The surface this antibody Fv covered ran from a helix near the target's N-terminus, across a largely hydrophobic stretch of β-strands, to a glycine-rich loop with a lysine at its end. The target was late endosomal/lysosomal adaptor and MAPK and MTOR activator 5 from Aphidomorpha, or possibly one domain of it.

Target sequence: MEQSVLDEVSQLQSEHNVVGVLVSDNRGLCIFSSGGVKSDVSGHITFIANHISKLDTNEPYPTIVLKSDNKSCLIKGCENSCVSVLYENKQ

Starting design: VH: EVQLVESGGGLVQPDGSLRLSCAVSGYSSSSLFEINWIRQTPGKGLEWVASVANIGLKLYNPSVKGRITISRDGSKNTFYLQMNSLRAEDTAVYYCAKTDGTSDKTLMDVWGQGTLVTVSS VL: DIQLTQSPSSLSASVGDRVTITCRASKSVSDNGDNYLNWYQQKPGRAPKLLIYAASNLQSGVPSRFSGSGSGTDFTLTISSLQPEDFATYYCQQTYSWPLTFGQGTKVEIK

Predicted structure:
């Protein structure tokens, strides 16, 4: 796991209430989870990241943000893993 | 039979620095976990200070950000809490506690014995 | 930050009594049927000890007289028949979001 991606999670915490952090491998298996997230979603997250990476071959690891009214999920892939952060939106 | 042992506490002057250590034993090198630093004062009770996962993820309580850094010795199962610019309100017993990072359970099932930090005025 | 408020702050009870401690969160610590709330016991001079995790699950080695219930913002720790060794302070903790937070504690004294 690249430290630069983990540093982005730490930065996100300074701006938002982080609810959960989840790390999955390239097969979709959860290798780390903490907080208010369930590990069984790791396959879905990896599927989303893999498909979005195909949209632009010049940007193979885009930052993906899924937004809802109250929460957002940031997804960032690396070659062998995917980091996901669930956080509360600012009001 | 995971065990955690804190060390490095003591008396320190205001604006001083101190490094606490949490030595972890009895844990498989292939297992993922988090080490949490929790401090306790007579008036404020238990306060989460910072966490570091052995994958490198670090999280901090906003109340200590900028003054406290958590880290890991990559060649040993020792985790550090570096505290700078210490103030009287940092006087506390500091515990380290383990969370199992391979399950959906975020719980602190193993705690050390605590180490006292006193910041004298 | 999610604040946890315990009630009462202290209580005195006799051996054999049923003791109930509540923990109220400033916002929900539950999601999709999962409750991100733990209970700890702490005796003087010692580190906290995990009793209950995920609101209602008894940690291994903890006597069955301890139980937990609740969801959302309201949680309860119950000791069905208080024993002399249960003299301690009890804390709830939420693990739903960072910063992780603890209740202020409930001191249980044996009459």
């Amino acid at each position: 796991m690249e430290q630069s991606v983990l540093d982005e999670v730490s930065q996100l915490q300074s701006e938002h209430n982080v609810v959960g952090v989840l790390v999955s491998d390239n097969r979709g298996l959860c290798i780390f989870s903490s907080g208010g997230v369930k590990s069984d979603v790791s396959g879905h997250i990896t599927f989303i990241a893999n498909h979005i990476s195909k949209l632009d071959t010049n940007e193979p690891y885009p930052t993906i943000v899924l937004k809802s009214d109250n929460k957002s999920c940031l997804i960032k892939g690396c070659e062998n893993s995917c980091v996901s952060v669930l956080y509360e939106n600012k009001q | 039979e995971v065990q955690l042992v804190e060390s490095g506490g003591g008396l320190v002057q205001p604006d001083g620095s101190l490094r606490l250590s949490c030595a972890v034993s009895g844990y498989s090198s292939s297992s993922l976990f988090e080490i949490n630093w929790i401090r306790q004062t007579p008036g404020k009770g238990l306060e989460w200070v910072a966490s570091v996962a052995n994958i490198g993820l670090k999280l901090y309580n906003p109340s200590v950000k900028g003054r406290i850094t958590i880290s890991r010795d990559g060649s040993k199962n020792t985790f550090y809490l570096q505290m700078n610019s210490l103030r009287a309100e940092d006087t506390a017993v500091y515990y380290c506690a383990k969370t199992d990072g391979t399950s959906d359970k975020t719980l602190m099932d193993v705690w050390g014995q605590g180490t006292l930090v006193t910041v004298s005025s | 930050d999610i604040q946890l408020t315990q009630s009462p702050s202290s209580l005195s009870a006799s051996v054999g009594d049923r003791v109930t401690i509540t923990c109220r969160a400033s916002k929900s610590v539950s999601d999709n049927g999962d409750n991100y709330l733990n209970w700890y016991q702490q005796k003087p001079g010692r580190a906290p000890k995990l009793l209950i995790y995920a609101a209602s699950n008894l940690q291994s080695g903890v006597p069955s007289r301890f139980s937990g219930s609740g969801s959302g913002t309201d949680f309860t720790l119950t000791i069905s028949s208080l024993q002399p060794e249960d003299f301690a302070t009890y804390y709830c903790q939420q693990t739903y979001s960072w910063p992780l937070t603890f209740g202020q504690g409930t001191k249980v004294e044996i009459k």

Nobody measured binding here: every structure and outcome came from computational prediction. Numbering runs sequentially along each chain, rather than following an antibody scheme.

At the start, heavy-chain CDR-H1 and CDR-H2 covered the target's I31, F32 and nearby helix, while CDR-H3 followed its S33 to S39 segment. Light-chain CDR-L3 lay over the target's V18 to G20 and its glycine loop, and CDR-L1 formed salt bridges with target K38 and E88. Each trial was compared with the working design, meaning the best one up to that point.

Trial 1 changed light-chain S to L at position 97, and was predicted to leave binding about the same. Serine had touched only target V19, whereas leucine also reached N17 and E88. Light-chain D31 gained a salt bridge with target K71, but light-chain Y96 lost its backbone hydrogen bond to target G36, so gains and losses may have cancelled. The mutation was not kept.

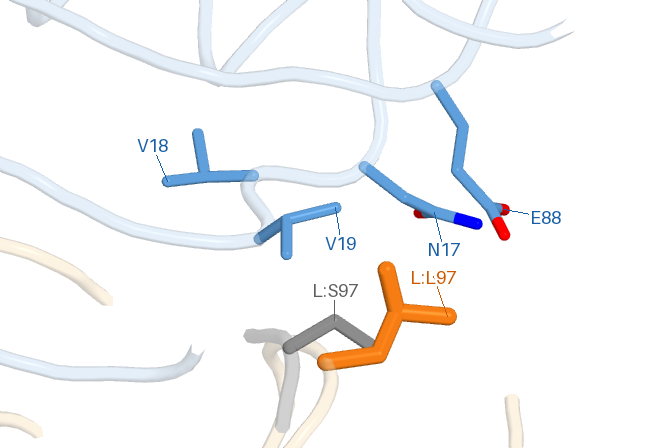
Light-chain S to L at position 97 near target N17, V18, V19 and E88, with the old side chain gray, the new one orange and the target's residues blue. These views use one predicted model apiece and draw its polar contacts as dashes; the text goes by what most predictions agree on, which may be fewer bonds.

In trial 2, light-chain W to Y at position 98 was predicted to improve binding. Tryptophan had spread over target V18, V19, G20, S34 and G35. Tyrosine covered less, but held on to V18 through both side-chain contact and a backbone hydrogen bond, and added a hydrogen bond to S34. A smaller ring with a hydroxyl probably suited this partly polar spot better. It entered the working design.

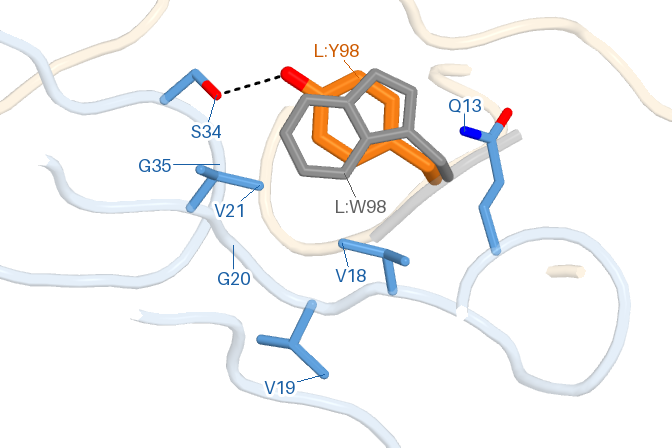
Light-chain W to Y at position 98, with target Q13, V18 to V21, S34 and G35.

Trial 3, heavy-chain L to Y at position 32, made no real difference to predicted binding. Both side chains rested against target I31, and the larger ring found no extra partner. Leucine stayed.

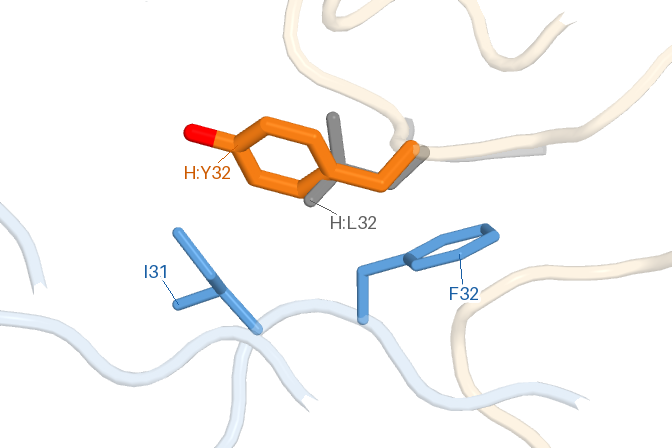
Heavy-chain L to Y at position 32, beside target I31 and F32.

Trial 4 combined heavy-chain A to P at position 53, heavy-chain Y to S at position 60 and light-chain D to S at position 34. The set was predicted to impair binding and was dropped. Proline still touched target F32, and position 60 kept its backbone hydrogen bond to target Q13. The clearest change was at target K38, where aspartate's salt bridge and close contact gave way to a neutral hydrogen bond. Losing that charge pair was a plausible cause, though the other mutations could have contributed.

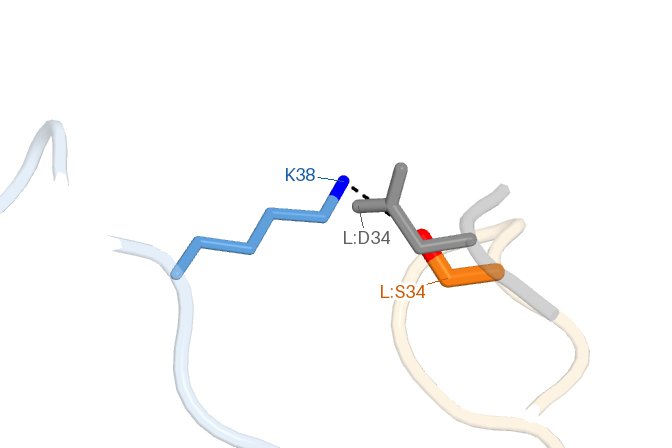
Light-chain D to S at position 34, next to target K38.

Trial 5 made three heavy-chain mutations: I to M at position 55, L to T at position 57 and Y to F at position 60. Together they were predicted to impair binding severely. The binder shifted on the target, and methionine left target M1, V23 and F32 for L6, V9 and V21, the patch that leucine had covered. Threonine only grazed the surface, and position 60 lost its hold on target Q13. A shorter, more polar residue at 57 may have unseated the loop, but no mutation was isolated and none was kept.

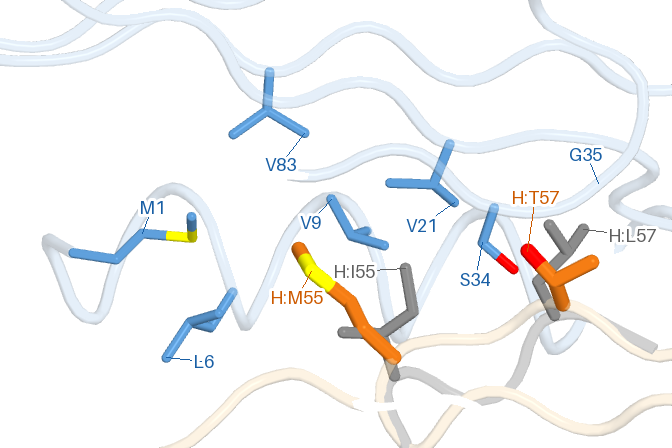
Heavy-chain I to M at position 55 and L to T at position 57, with the old binder laid onto the new pose, near target L6, V9, V21, S34 and G35.

For trial 6, light-chain K to R at position 27, the prediction was essentially unchanged binding. Arginine made the same salt bridge with target E88, suggesting that either positive side chain could serve. Lysine remained.

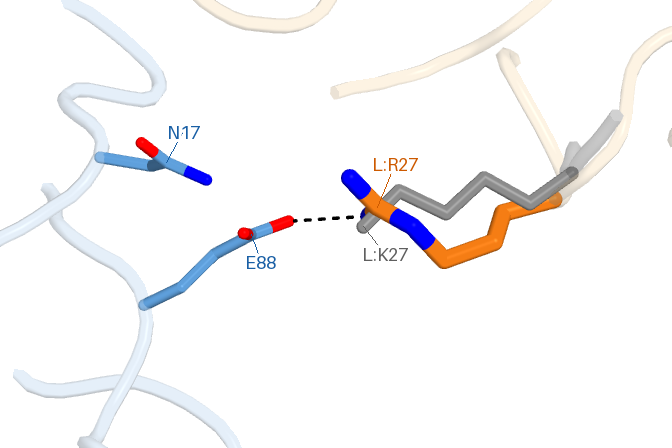
Light-chain K to R at position 27, with target N17 and E88.

Trial 7 changed heavy-chain I to Y at position 55, L to Q at position 59 and D to Y at position 104. This combination was predicted to impair binding greatly and was discarded. Positions 55 and 59 kept their target partners. Aspartate at 104, however, had lain against target K38 and S39 and hydrogen-bonded to both the side chain and backbone of S39, while tyrosine made no lasting contact. Heavy-chain S103 also lost its bond to target S33. That pointed to position 104, without clearing the other two.

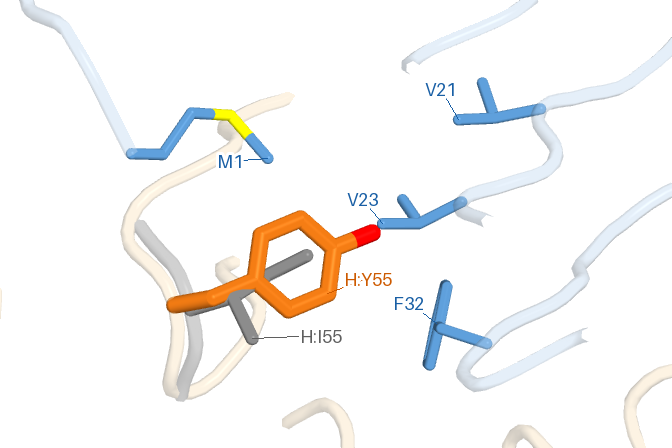
Heavy-chain I to Y at position 55, among target M1, V21, V23 and F32.

Trial 8 replaced heavy-chain E with Q at position 34, which was predicted to improve binding. In the working design, glutamate had only leaned against target F32, whereas glutamine hydrogen-bonded to target S34. The backbones of heavy-chain G56 and K58 also picked up bonds to target Q3 and S10. A neutral amide is generally cheaper to bury beside a hydrophobic ring than a carboxylate, which may explain the gain. Glutamine was carried forward.

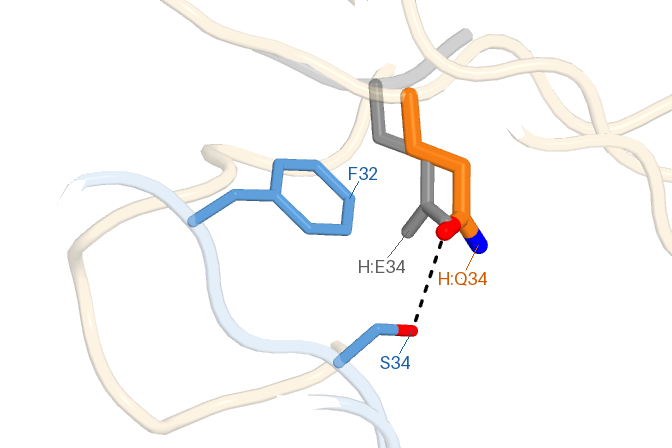
Heavy-chain E to Q at position 34, beside target F32 and S34.

With light-chain N to G at position 32 in trial 9, predicted binding stayed about level. Asparagine had no consistent target partner, and glycine made a backbone hydrogen bond to target K38. That extra bond brought no evident benefit, and the mutation was left out.

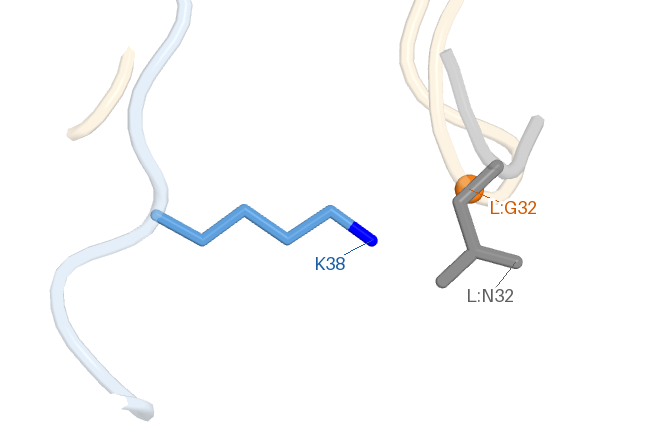
Light-chain N to G at position 32, near target K38.

Trial 10 returned to heavy-chain L to Y at position 32, now alongside heavy-chain Q34, and was again predicted to neither improve nor impair binding. Tyrosine met target I31 just as leucine had. Heavy-chain Q34 and L57 gained contact with target F32, but the working design stayed as it was.

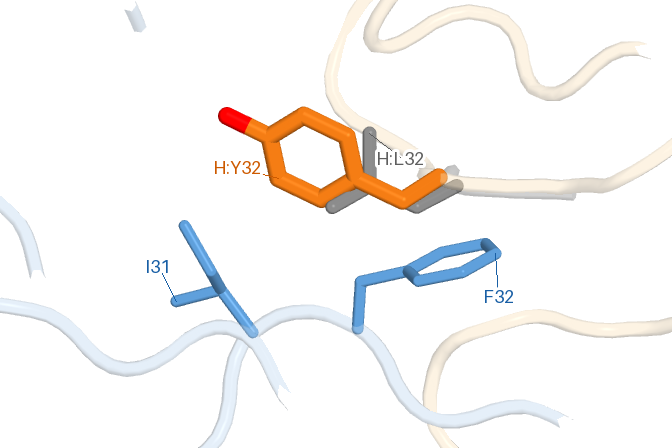
Heavy-chain L to Y at position 32, with target I31 and F32.

Trial 11 joined heavy-chain L to Y at position 32 with light-chain S to L at position 97 and L to F at position 100. The trio was predicted to improve binding, and all three were kept. Tyrosine stayed on target I31, and the new leucine extended from target V19 to N17 and E88. At position 100, phenylalanine reached target G35, which the old leucine had not reliably touched. Glycine leaves its backbone exposed for a flat ring to lie against. Since the other two mutations had been neutral alone in earlier designs, phenylalanine was the likeliest contributor, although a joint effect remained possible.

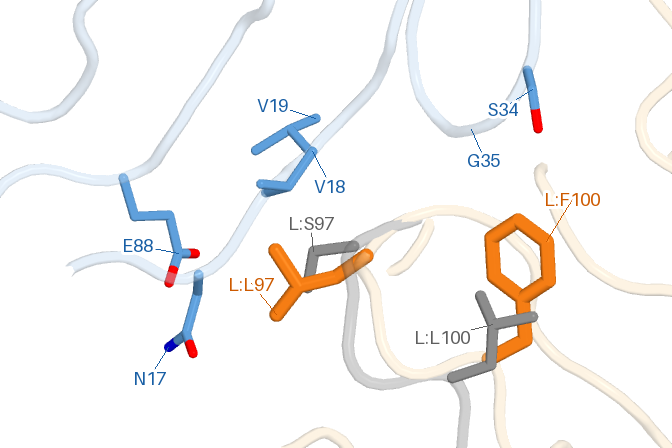
Light-chain S to L at position 97 and L to F at position 100, with target N17, V18, V19, S34, G35 and E88.

Heavy-chain T to A at position 106, in trial 12, was predicted to impair binding. Threonine's hydroxyl had hydrogen-bonded to the backbone of target G35, while alanine merely brushed S34 and G35. The cost could have come from the missing bond, the lost bulk or both. Threonine was retained.

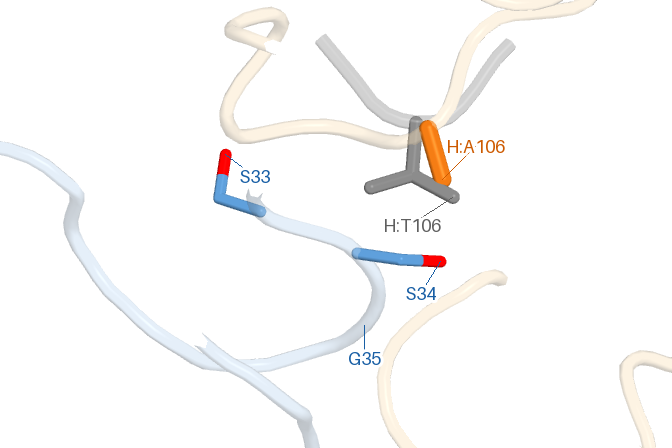
Heavy-chain T to A at position 106, beside target S33, S34 and G35.

Trial 13 changed heavy-chain Y to F at position 32, with little predicted effect on binding. The ring still lay on target I31, so the hydroxyl appeared dispensable. The working design kept tyrosine.

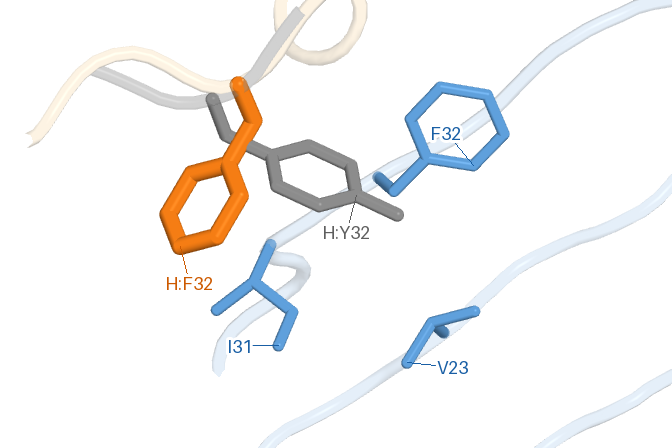
Heavy-chain Y to F at position 32, with target V23, I31 and F32.

In trial 14, heavy-chain L to F at position 57 was likewise predicted to leave binding much as it was. Phenylalanine covered the same target L6, V9 and V21 as leucine. This greasy patch seemed to accept either shape without rewarding extra size, and leucine stayed.

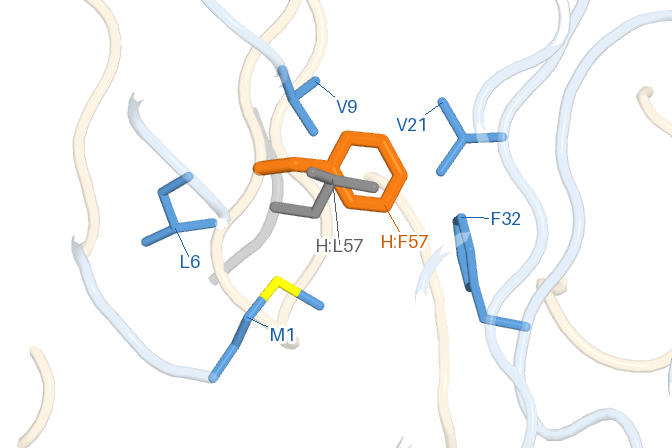
Heavy-chain L to F at position 57, among target M1, L6, V9, V21 and F32.

Trial 15 brought together heavy-chain T to F at position 102, heavy-chain D to N at position 104 and light-chain Y to E at position 98. Binding was predicted to be badly impaired, and all three were rejected. Position 102 only skimmed the target before and after. Asparagine kept hydrogen bonds to target S33 and S39, but lost the bond to the S39 backbone and the close fit against K38 and S39. Glutamate stayed on target V18 but bonded to Q13 instead of S34. Removing a negative charge beside a lysine and adding one beside a valine could each have hurt, and the trial did not separate them.

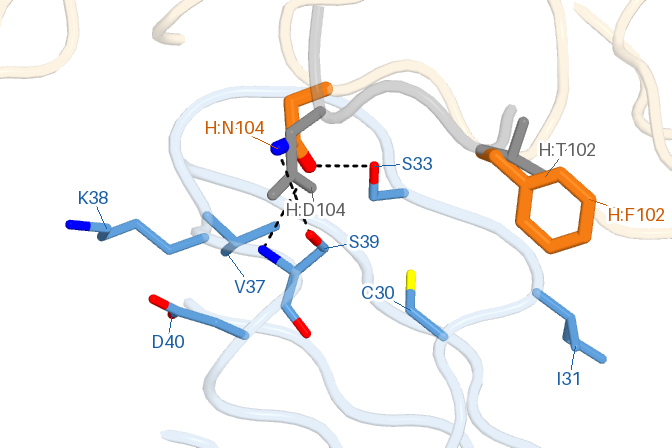
Heavy-chain D to N at position 104 and T to F at position 102, with target C30, I31, S33 and V37 to D40.

Trial 16, light-chain F to G at position 100, was predicted to impair binding. Without the ring, contact with target G35 vanished, and a new salt bridge between light-chain D31 and target K71 did not make up for it. This supported a real role for phenylalanine, though glycine may also have loosened the loop. Phenylalanine was kept.

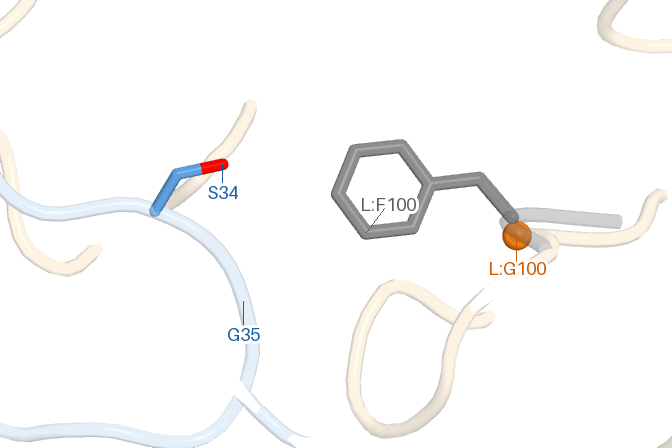
Light-chain F to G at position 100, near target S34 and G35.

In trial 17, heavy-chain T to I at position 106 was predicted to impair binding sharply. Isoleucine pressed against target S34 and G35 but could not make threonine's hydrogen bond to the G35 backbone. With both a smaller and a larger nonpolar residue faring worse, the hydroxyl looked important. Isoleucine may have paid extra for crowding the loop or burying an unpaired backbone group. Threonine stayed.

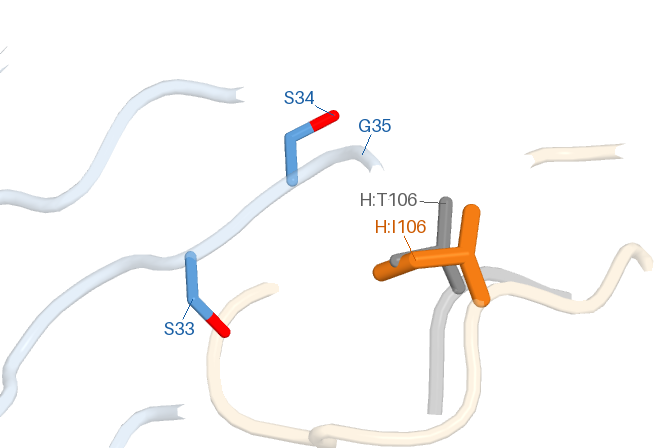
Heavy-chain T to I at position 106, against target S33, S34 and G35.

Trial 18 changed heavy-chain K to Y at position 105 and was predicted to improve binding. Lysine had made no stable contact, whereas tyrosine lay against target K38. An aromatic ring can cover a lysine's long aliphatic stem, and the swap also removed a like charge from its neighborhood, so either effect may have helped. Light-chain T95 gained a backbone hydrogen bond with target G36 as well. The mutation was adopted.

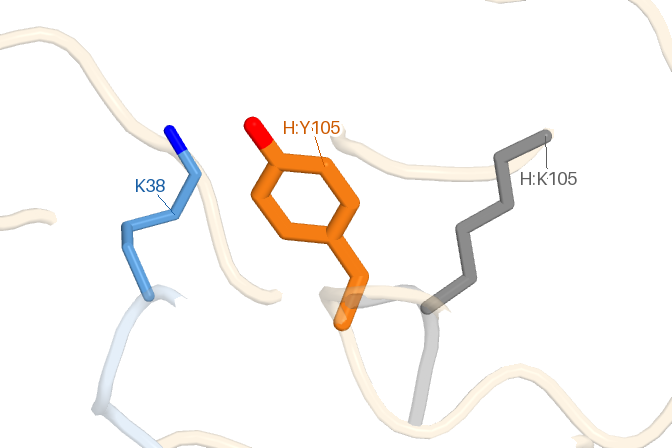
Heavy-chain K to Y at position 105, beside target K38.

That made the trial 18 design the best overall, with a confidently modelled interface and far better predicted binding than the start. It carried heavy-chain Y32, Q34 and Y105, and light-chain L97, Y98 and F100.

Final design: VH: EVQLVESGGGLVQPDGSLRLSCAVSGYSSSSYFQINWIRQTPGKGLEWVASVANIGLKLYNPSVKGRITISRDGSKNTFYLQMNSLRAEDTAVYYCAKTDGTSDYTLMDVWGQGTLVTVSS VL: DIQLTQSPSSLSASVGDRVTITCRASKSVSDNGDNYLNWYQQKPGRAPKLLIYAASNLQSGVPSRFSGSGSGTDFTLTISSLQPEDFATYYCQQTYLYPFTFGQGTKVEIK

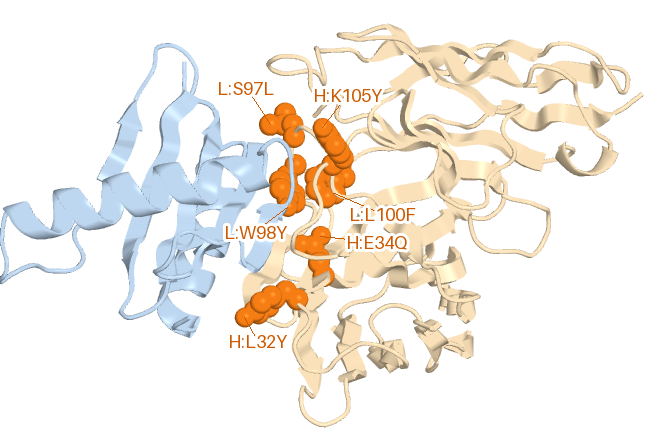
The whole final complex, with the target pale blue, the binder pale orange and side chains that differ from the start as orange spheres.

The predictions favored a close, chemically matched fit along the target's S33 to S39 segment. That meant heavy-chain T106 for the backbone of target G35, light-chain F100 against the same glycine, and light-chain Y98 bridging target V18 and S34. Around target K38 and S39, they favored an aromatic ring at heavy-chain 105 and, on evidence from combined mutations only, aspartates at heavy-chain 104 and light-chain 34.

Beside target F32, neutral glutamine at heavy-chain 34 was preferred to glutamate, even though its bond to target S34 did not persist in the final model. Heavy-chain I55 and L57 supplied hydrophobic cover for target V9, V21, V23 and F32. There was latitude at heavy-chain 57 (L or F), heavy-chain 32 (L, Y or F) and light-chain 27 (K or R, facing target E88).

The clearest things to avoid were alanine or isoleucine at heavy-chain 106 and glycine at light-chain 100. Threonine at heavy-chain 57, glutamate at light-chain 98 and replacing either aspartate were also suspect, since each appeared only in combinations predicted to bind worse.